# Shaping a nanobody against a Sphingomonas DUF7668 protein

The target was a DUF7668 domain-containing protein from Sphingomonas, and the sequence used may be just one domain of it.

Target sequence: MTPDAIEKVVFRLLEALADGEYATAIRKCSNSRLTADDLDRTISIYGRTIIKPPLHLFEHLDCVAIQGRADPAWSVRAPLWTLEEGRSDLTLELTVTEVNRSLFTEIDDLKVM

The binder was a nanobody (VHH) of 126 residues.

Starting design: QVQLVESGGGSVQAGGSLRLSCAASGNLLSVLIYGWFRQAPGKEREGVAALSWDGRSAYYADSVKGRFTVSLDNAKNTVYLQMNSLKPEDTALYYCAAVPDNLPPGGFRPESYAYWGQGTQVTVSA

The predicted pose of the binder on its target:
Amino acid sequence: MTPDAIEKVVFRLLEALADGEYATAIRKCSNSRLTADDLDRTISIYGRTIIKPPLHLFEHLDCVAIQGRADPAWSVRAPLWTLEEGRSDLTLELTVTEVNRSLFTEIDDLKVM
Amino acid sequence: QVQLVESGGGSVQAGGSLRLSCAASGNLLSVLIYGWFRQAPGKEREGVAALSWDGRSAYYADSVKGRFTVSLDNAKNTVYLQMNSLKPEDTALYYCAAVPDNLPPGGFRPESYAYWGQGTQVTVSA
């Protein structure tokens, strides 16, 4: 799996969250453990102004290969970005799976790390 | 690796307007936040406005909110500070600054900014 593919998927998700488009973020994924209301509530309680991530996003991701899977898969942790503090500890957790050269993304959690 | 050059300062009467420009060059893809700061003689440098790299989110000091507007022209790589309803208290040396994406979390604090311009003077007479 290429760094560019993961970066693009994550960038689009974080962009949607920064725009307050939570239903859109869910729809961009193959699956989600969180609802749009869960995302909205978590971000509202965090209390910062979420902004689009930097274009050099991959350097800020924590990607760990998941063992024992039939298809290549990664656990990805992506910090949200804020106007007040830059990179935040509010983190989007994802599972990314590559099947037949396509990426399938699941939202696992959004929480302070 | 980021250069910032301010312009547009000058003298104006209270109630007047000025528009400051900050021409940015260098490795701009690494910039997360642009900021405007000001420093009056004998006072500490204070934040005025901050703007996300894509120009869509802005934050203002309470003292300037409603009077100042920060914006970005992506085609010209230029950050603007439109200052309306100017007061003598706005007299200061104004600086453009930038937070890169590879430093610790920044925000609206001057110590979080890695790049600074040389400043442009704004003088507001009564």

The site consisted mainly of two loop segments of the target, Thr49 to His56 and Trp81 to Arg87, together with Asp19 and His60 on helices. It mixed nonpolar side chains with charged ones. Residues are numbered sequentially along each chain, so the nanobody's numbers follow no antibody scheme.

All structures and effects on binding described here were computed, and none has been checked by experiment. Each trial was built on the best design so far, the current lead, and compared with it. The starting design, which held that place first, had no reliably modelled position on the target.

## Across the three CDR loops

The first trial put histidine in place of Gly107 in the binder's CDR3, and predicted affinity fell. Histidine adds bulk and restricts a backbone that glycine leaves flexible. Neither version settled convincingly on the target, however, so no contact could account for the drop. The starting design stayed.

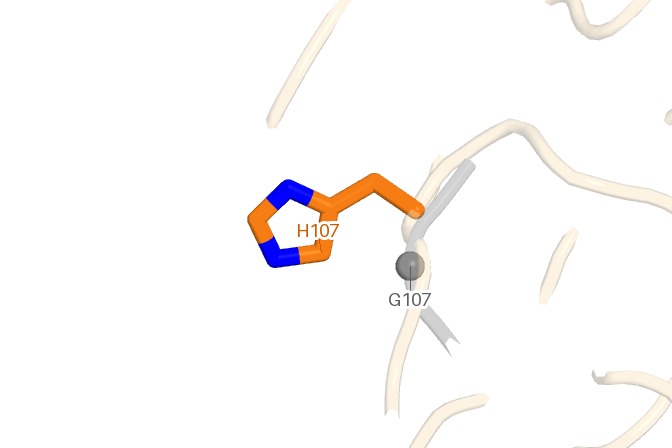
Histidine in place of Gly107, with the old binder laid onto the new pose and no target residue near enough to draw; in the close-ups, old side chains are gray, new ones orange and target residues blue. Throughout, dashed lines are the polar contacts of just the one model drawn; the text counts only contacts that most of the models share.

With valine in place of Ile33, in CDR1, the modelled interaction got weaker. Valine keeps the branched, nonpolar character of isoleucine but is one carbon smaller. The binder's placement remained too uncertain to say whether that lost reach mattered, and Ile33 was kept.

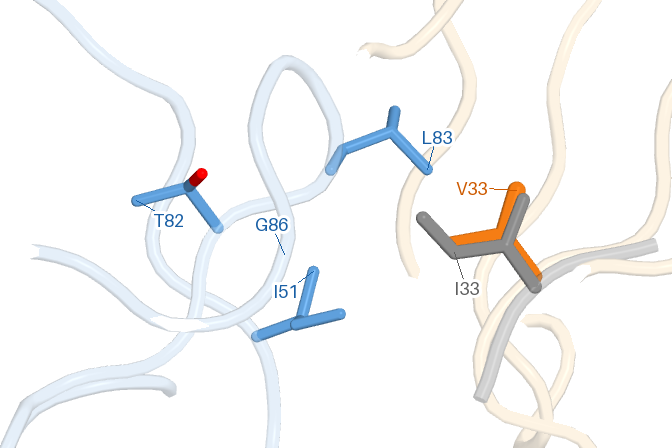
Valine in place of Ile33, shown with target Ile51, Thr82, Leu83 and Gly86.

Tyrosine in place of Ala50, at the start of CDR2, gave a lower predicted affinity. This put a large ring where there had been only a methyl group. There was still no dependable interface to interpret, and the replacement was dropped.

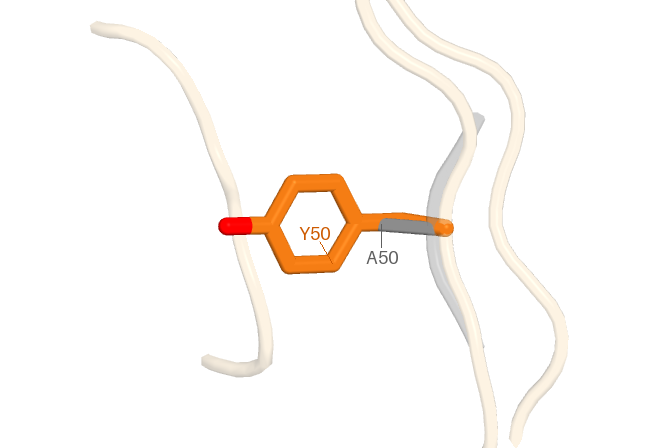
Tyrosine in place of Ala50, with the old binder laid onto the new pose and no target residue within drawing range.

The next trial had histidine in place of Asn102, in CDR3, and again predicted affinity fell. Both side chains can form hydrogen bonds, but neither had an identifiable partner on the target, so the cause stayed open. Asn102 remained.

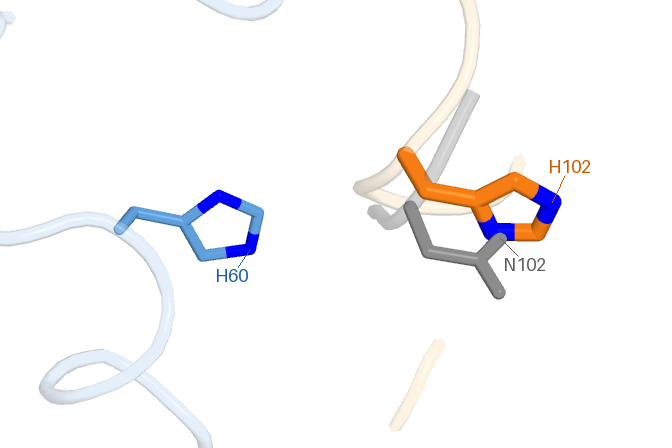
Histidine in place of Asn102, shown with target His60.

Alanine in place of Ile33 weakened the modelled interaction. As with valine, nonpolar bulk had been removed from this CDR1 position, which hinted that its size mattered. With no trustworthy complex that was only a guess, and isoleucine stayed.

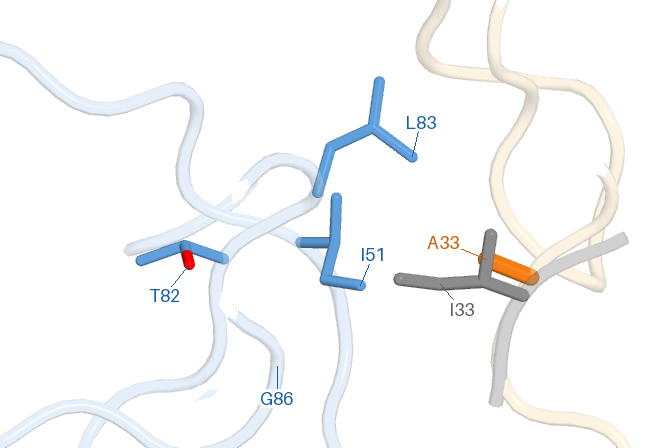
Alanine in place of Ile33, shown with target Ile51, Thr82, Leu83 and Gly86.

One trial combined leucine in place of Trp53, isoleucine in place of Ala58 and histidine in place of Gly107. Predicted affinity was lower. The binder still found no definite position, and although the histidine had already been unfavorable alone, the share of the two CDR2 replacements could not be judged. All three were discarded.

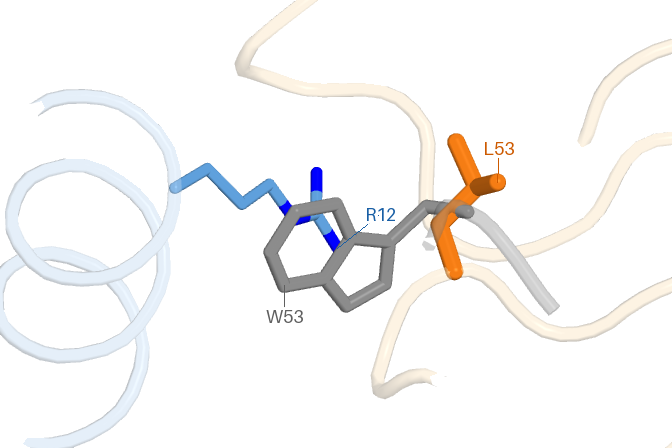
Leucine in place of Trp53, with the old binder laid onto the new pose and target Arg12 drawn.

Serine in place of Asp54, in CDR2, also made the modelled interaction weaker. It removed a negative charge and left a small polar side chain. The models were too unsettled to offer an explanation, and the starting design was still the current lead.

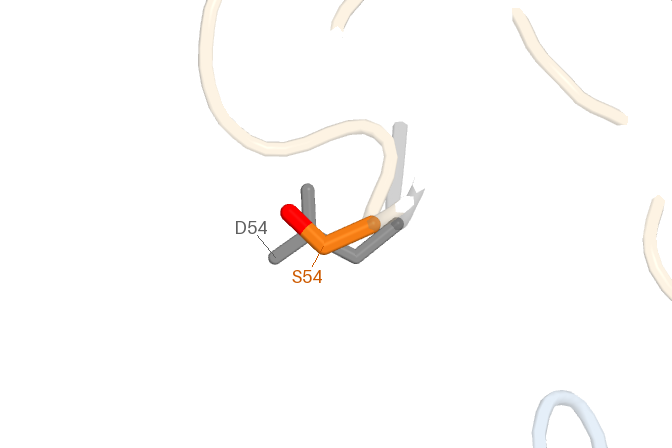
Serine in place of Asp54, with the old binder laid onto the new pose and no target residue close enough to show.

With proline in place of Asp101, in CDR3, predicted affinity rose sharply. For the first time the nanobody took up a well-defined position, with Pro101 resting against the target's Pro54 and Trp81. These rings offer a largely nonpolar surface, which suits proline and would poorly repay an aspartate for giving up its water. Removing the charge was therefore a plausible cause, perhaps helped by a stiffer loop.

This design became the current lead, and its interface could now be read. The binder's Ile33 and Ser57 lay against target Leu83, and its Ser52 against target Ile51. The binder's Trp53 made a hydrogen bond to the backbone of target Lys52, while its Arg56 formed a salt bridge with target Asp19.

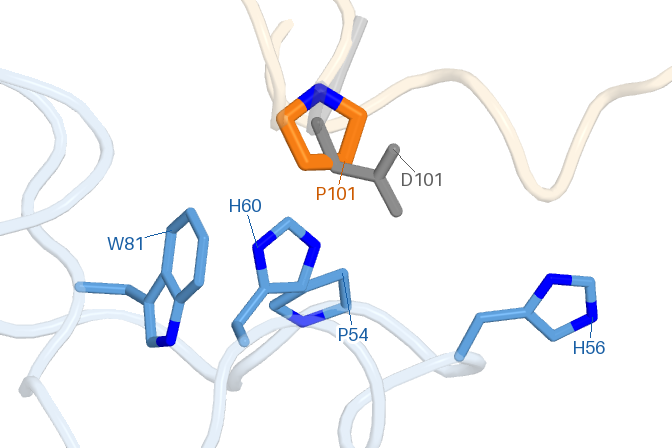
Proline in place of Asp101, shown with target Pro54, His56, His60 and Trp81.

Glutamine in place of Ile33 came next, and the modelled interaction became much weaker. Isoleucine had leaned on target Leu83, whereas with glutamine the whole binder lost its defined placement. A polar amide is probably a poor partner for that leucine. Together with the valine and alanine trials, this suggested that the position needed both nonpolar character and enough bulk. Ile33 was retained.

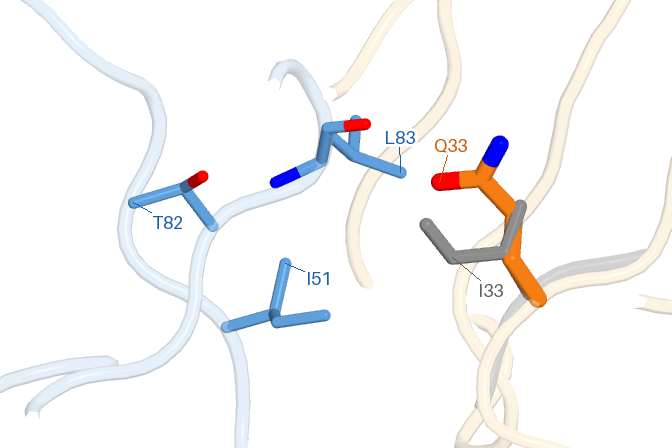
Glutamine in place of Ile33, with the variant laid onto the earlier design's pose and target Ile51, Thr82 and Leu83 drawn.

## CDR2 together with CDR3

A further trial brought together valine in place of Ser52, tyrosine in place of Arg56 and serine in place of Pro101. Predicted affinity was essentially unchanged. Val52 still met target Ile51, and Ser101 still met target Pro54 and Trp81, but Tyr56 found no lasting partner to replace the salt bridge to target Asp19.

The neighbors rearranged as well. The binder's Trp53 lost its hydrogen bond to target Lys52 but gained contact with target Phe11 and Pro54, and its Tyr59 reached target Thr49. The binder's Leu32 and Ser57 left target Gly86 and Leu83, respectively. Gains and losses may have cancelled, though the three replacements could not be separated. Since the complex held together with serine at 101, losing the aspartate may have mattered more there than gaining proline. The current lead was unchanged.

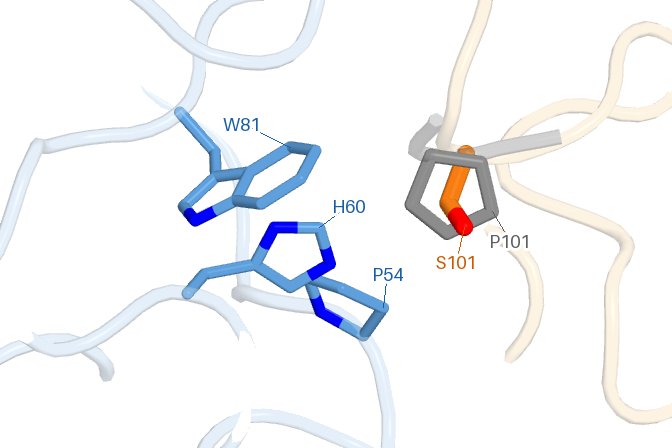
Serine in place of Pro101, shown with target Pro54, His60 and Trp81.

Glutamate in place of Ser52, lysine in place of Ser57 and alanine in place of Gly106 were tried together, and predicted affinity fell steeply. The two serines had sat against target Ile51 and Leu83, while Gly106 had only grazed target Glu84, Glu85 and Gly86. Afterwards the binder could no longer be placed reliably. Long, charged side chains beside two nonpolar residues were a likely problem, but the added methyl group at 106 could also have contributed. None was carried forward.

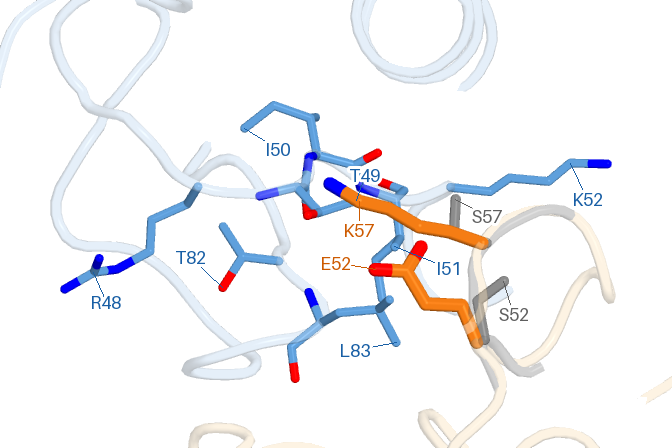
Lysine in place of Ser57 and glutamate in place of Ser52, with the variant laid onto the earlier design's pose near target Thr49, Ile51, Lys52 and Leu83.

Another set was asparagine in place of Ser57, methionine in place of Ala58 and glycine in place of Pro105. The modelled interaction got much stronger. Asn57 kept serine's contact with target Leu83 and also reached target Ile51, spanning the two loop segments without adding a charge. Met58, like the alanine before it, only brushed target Leu83.

In CDR3, Pro105 had simply rested against target Glu85. Gly105 instead formed backbone-to-backbone hydrogen bonds with target Glu85 and Gly86, and the binder's Gly107 gained one with target Leu83. Glycine has the backbone NH that proline lacks and can adopt many more conformations, which may have let the two main chains pair up. No replacement was tested alone, so the credit belonged to the set, and all three entered the current lead.

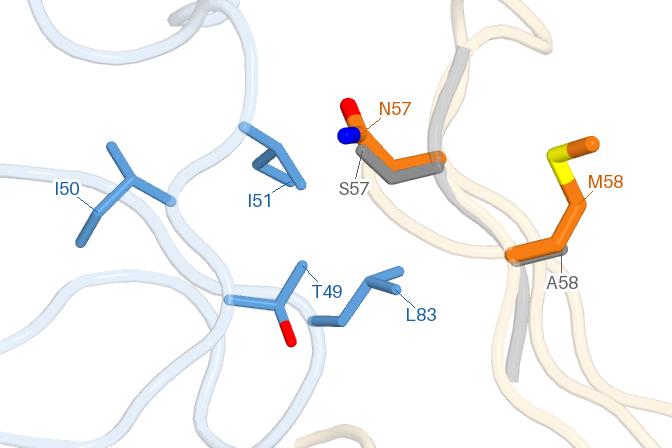
Asparagine in place of Ser57 and methionine in place of Ala58, shown with target Thr49, Ile50, Ile51 and Leu83.

## Facing the target's Ile51 and its Leu83 to Gly86 loop

With arginine in place of Gly105, predicted affinity was far lower. A positive charge might seem a natural match for target Glu85, but Arg105 made only glancing contact with it. The backbone hydrogen bonds from this position to target Glu85 and Gly86 disappeared, and the binder's Asn57 came away from target Leu83. Since neither proline nor arginine made those bonds, the close approach probably depended on glycine's small size and flexibility. Gly105 stayed.

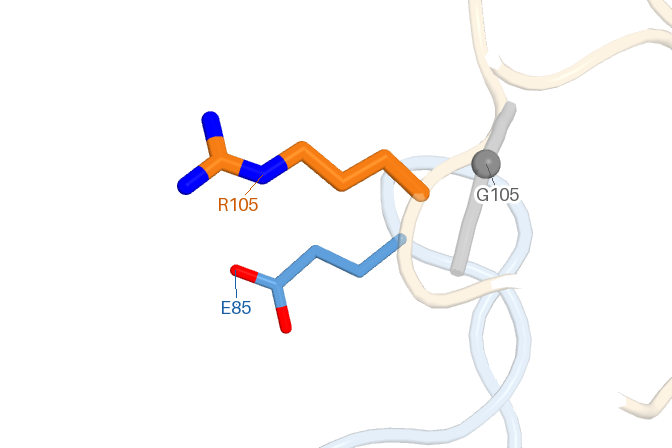
Arginine in place of Gly105, shown with target Glu85.

Valine in place of Ser52, this time alone, weakened the modelled interaction. Either residue touched target Ile51, and the differences lay around it. The binder's Ile33 gained contact with target Ile51, its Tyr59 with target Thr49, and its Asp54 formed a salt bridge with target Lys52. Against that, the binder's Leu29 left target Leu55, its Trp53 lost the hydrogen bond to target Lys52, and its Arg56 lost the salt bridge to target Asp19.

The same Trp53 bond had vanished in the earlier variant carrying Val52, so the branched side chain may have nudged CDR2 out of position. Other replacements could have masked the cost on that occasion. Serine was kept.

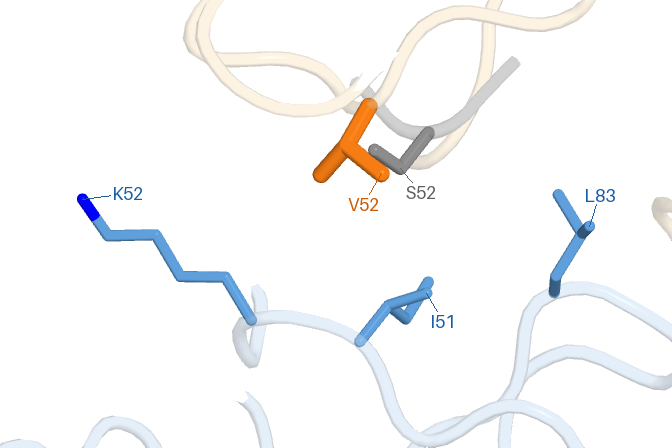
Valine in place of Ser52, shown with target Ile51, Lys52 and Leu83.

Predicted affinity fell with histidine in place of Gly106. Glycine had scarcely touched target Leu83 and Glu84, whereas histidine lay against target Glu85 and Gly86. But the flanking glycines lost backbone hydrogen bonds, Gly105 to target Gly86 and Gly107 to target Leu83, and the binder's Asn57 also lost its contact with that leucine. The new side chain seemed to gain its own contacts by disturbing the main-chain pairing, and it was not retained.

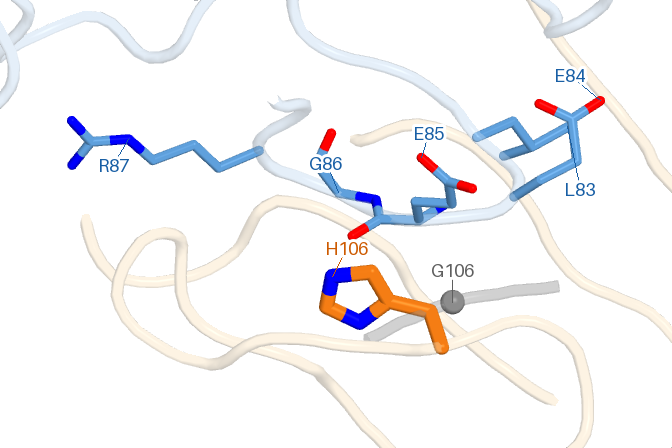
Histidine in place of Gly106, shown with target Leu83, Glu84, Glu85, Gly86 and Arg87.

Methionine in place of Tyr59, in CDR2, raised predicted affinity. Tyrosine had made only marginal contact with target Leu83, while methionine settled against both Leu83 and Glu84. Its flexible, nonpolar chain could probably follow the leucine and the glutamate's carbon stem better than a rigid ring could. The binder's Pro101 also gained contact with target His60, suggesting a small adjustment across the interface. Met59 was carried forward.

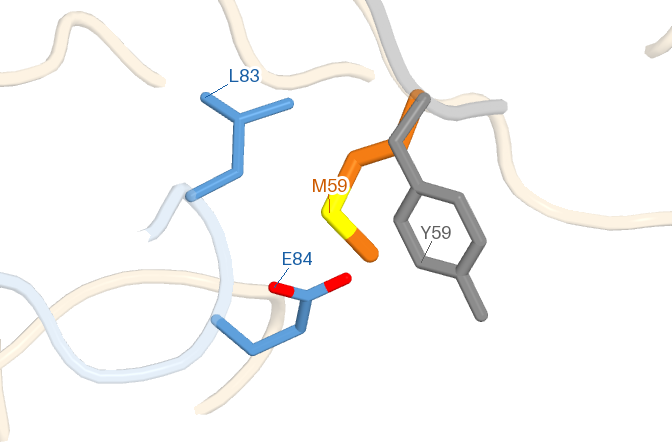
Methionine in place of Tyr59, shown with target Leu83 and Glu84.

## The interface as a whole

That design was the best of the run. It differed from the start by Asn57, Met58, Met59, Pro101 and Gly105, had a far higher predicted affinity, and sat in a well-defined position on the target.

Final design: QVQLVESGGGSVQAGGSLRLSCAASGNLLSVLIYGWFRQAPGKEREGVAALSWDGRNMMYADSVKGRFTVSLDNAKNTVYLQMNSLKPEDTALYYCAAVPPNLPGGGFRPESYAYWGQGTQVTVSA

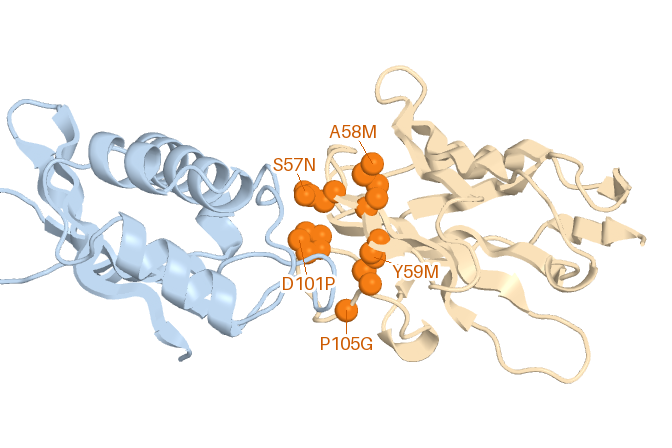
The whole final complex, with the target pale blue, the binder pale orange and the side chains that differ from the start as orange spheres.

## What this target wants

The predictions favor an uncharged residue at binder position 101, against target Pro54, Trp81 and His60. Proline served well, and serine was tolerated in one combination. They also favor close cover of target Leu83, by a full-sized nonpolar Ile33, a flexible Met59 and a neutral Asn57 that reaches target Ile51 too. Little direct contact argued for Met58.

Along target Leu83 to Gly86, the models favor main-chain pairing with glycines at binder positions 105 to 107. The binder's Arg109 added a hydrogen bond to the backbone of target Glu84.

On the other target loop, they favor a small Ser52 against Ile51. The binder's Trp53 lay along target Lys52 to Leu55 and hydrogen-bonded to the backbone of Lys52 and Pro53, with the binder's Asp54 against Lys52 and its Arg56 paired with target Asp19. From CDR1, Leu29 covered target Leu55 and His56, and Leu32 touched target Ile51, Pro54, Trp81 and Gly86. Most of these supporting residues were never varied alone in a well-defined complex, so their roles are less certain.

The predictions argue against aspartate at 101, a smaller or polar residue at 33, valine at 52 and bulky side chains among the CDR3 glycines. Less directly, they also discourage charges at 52 and 57, beside the target's Ile51 and Leu83.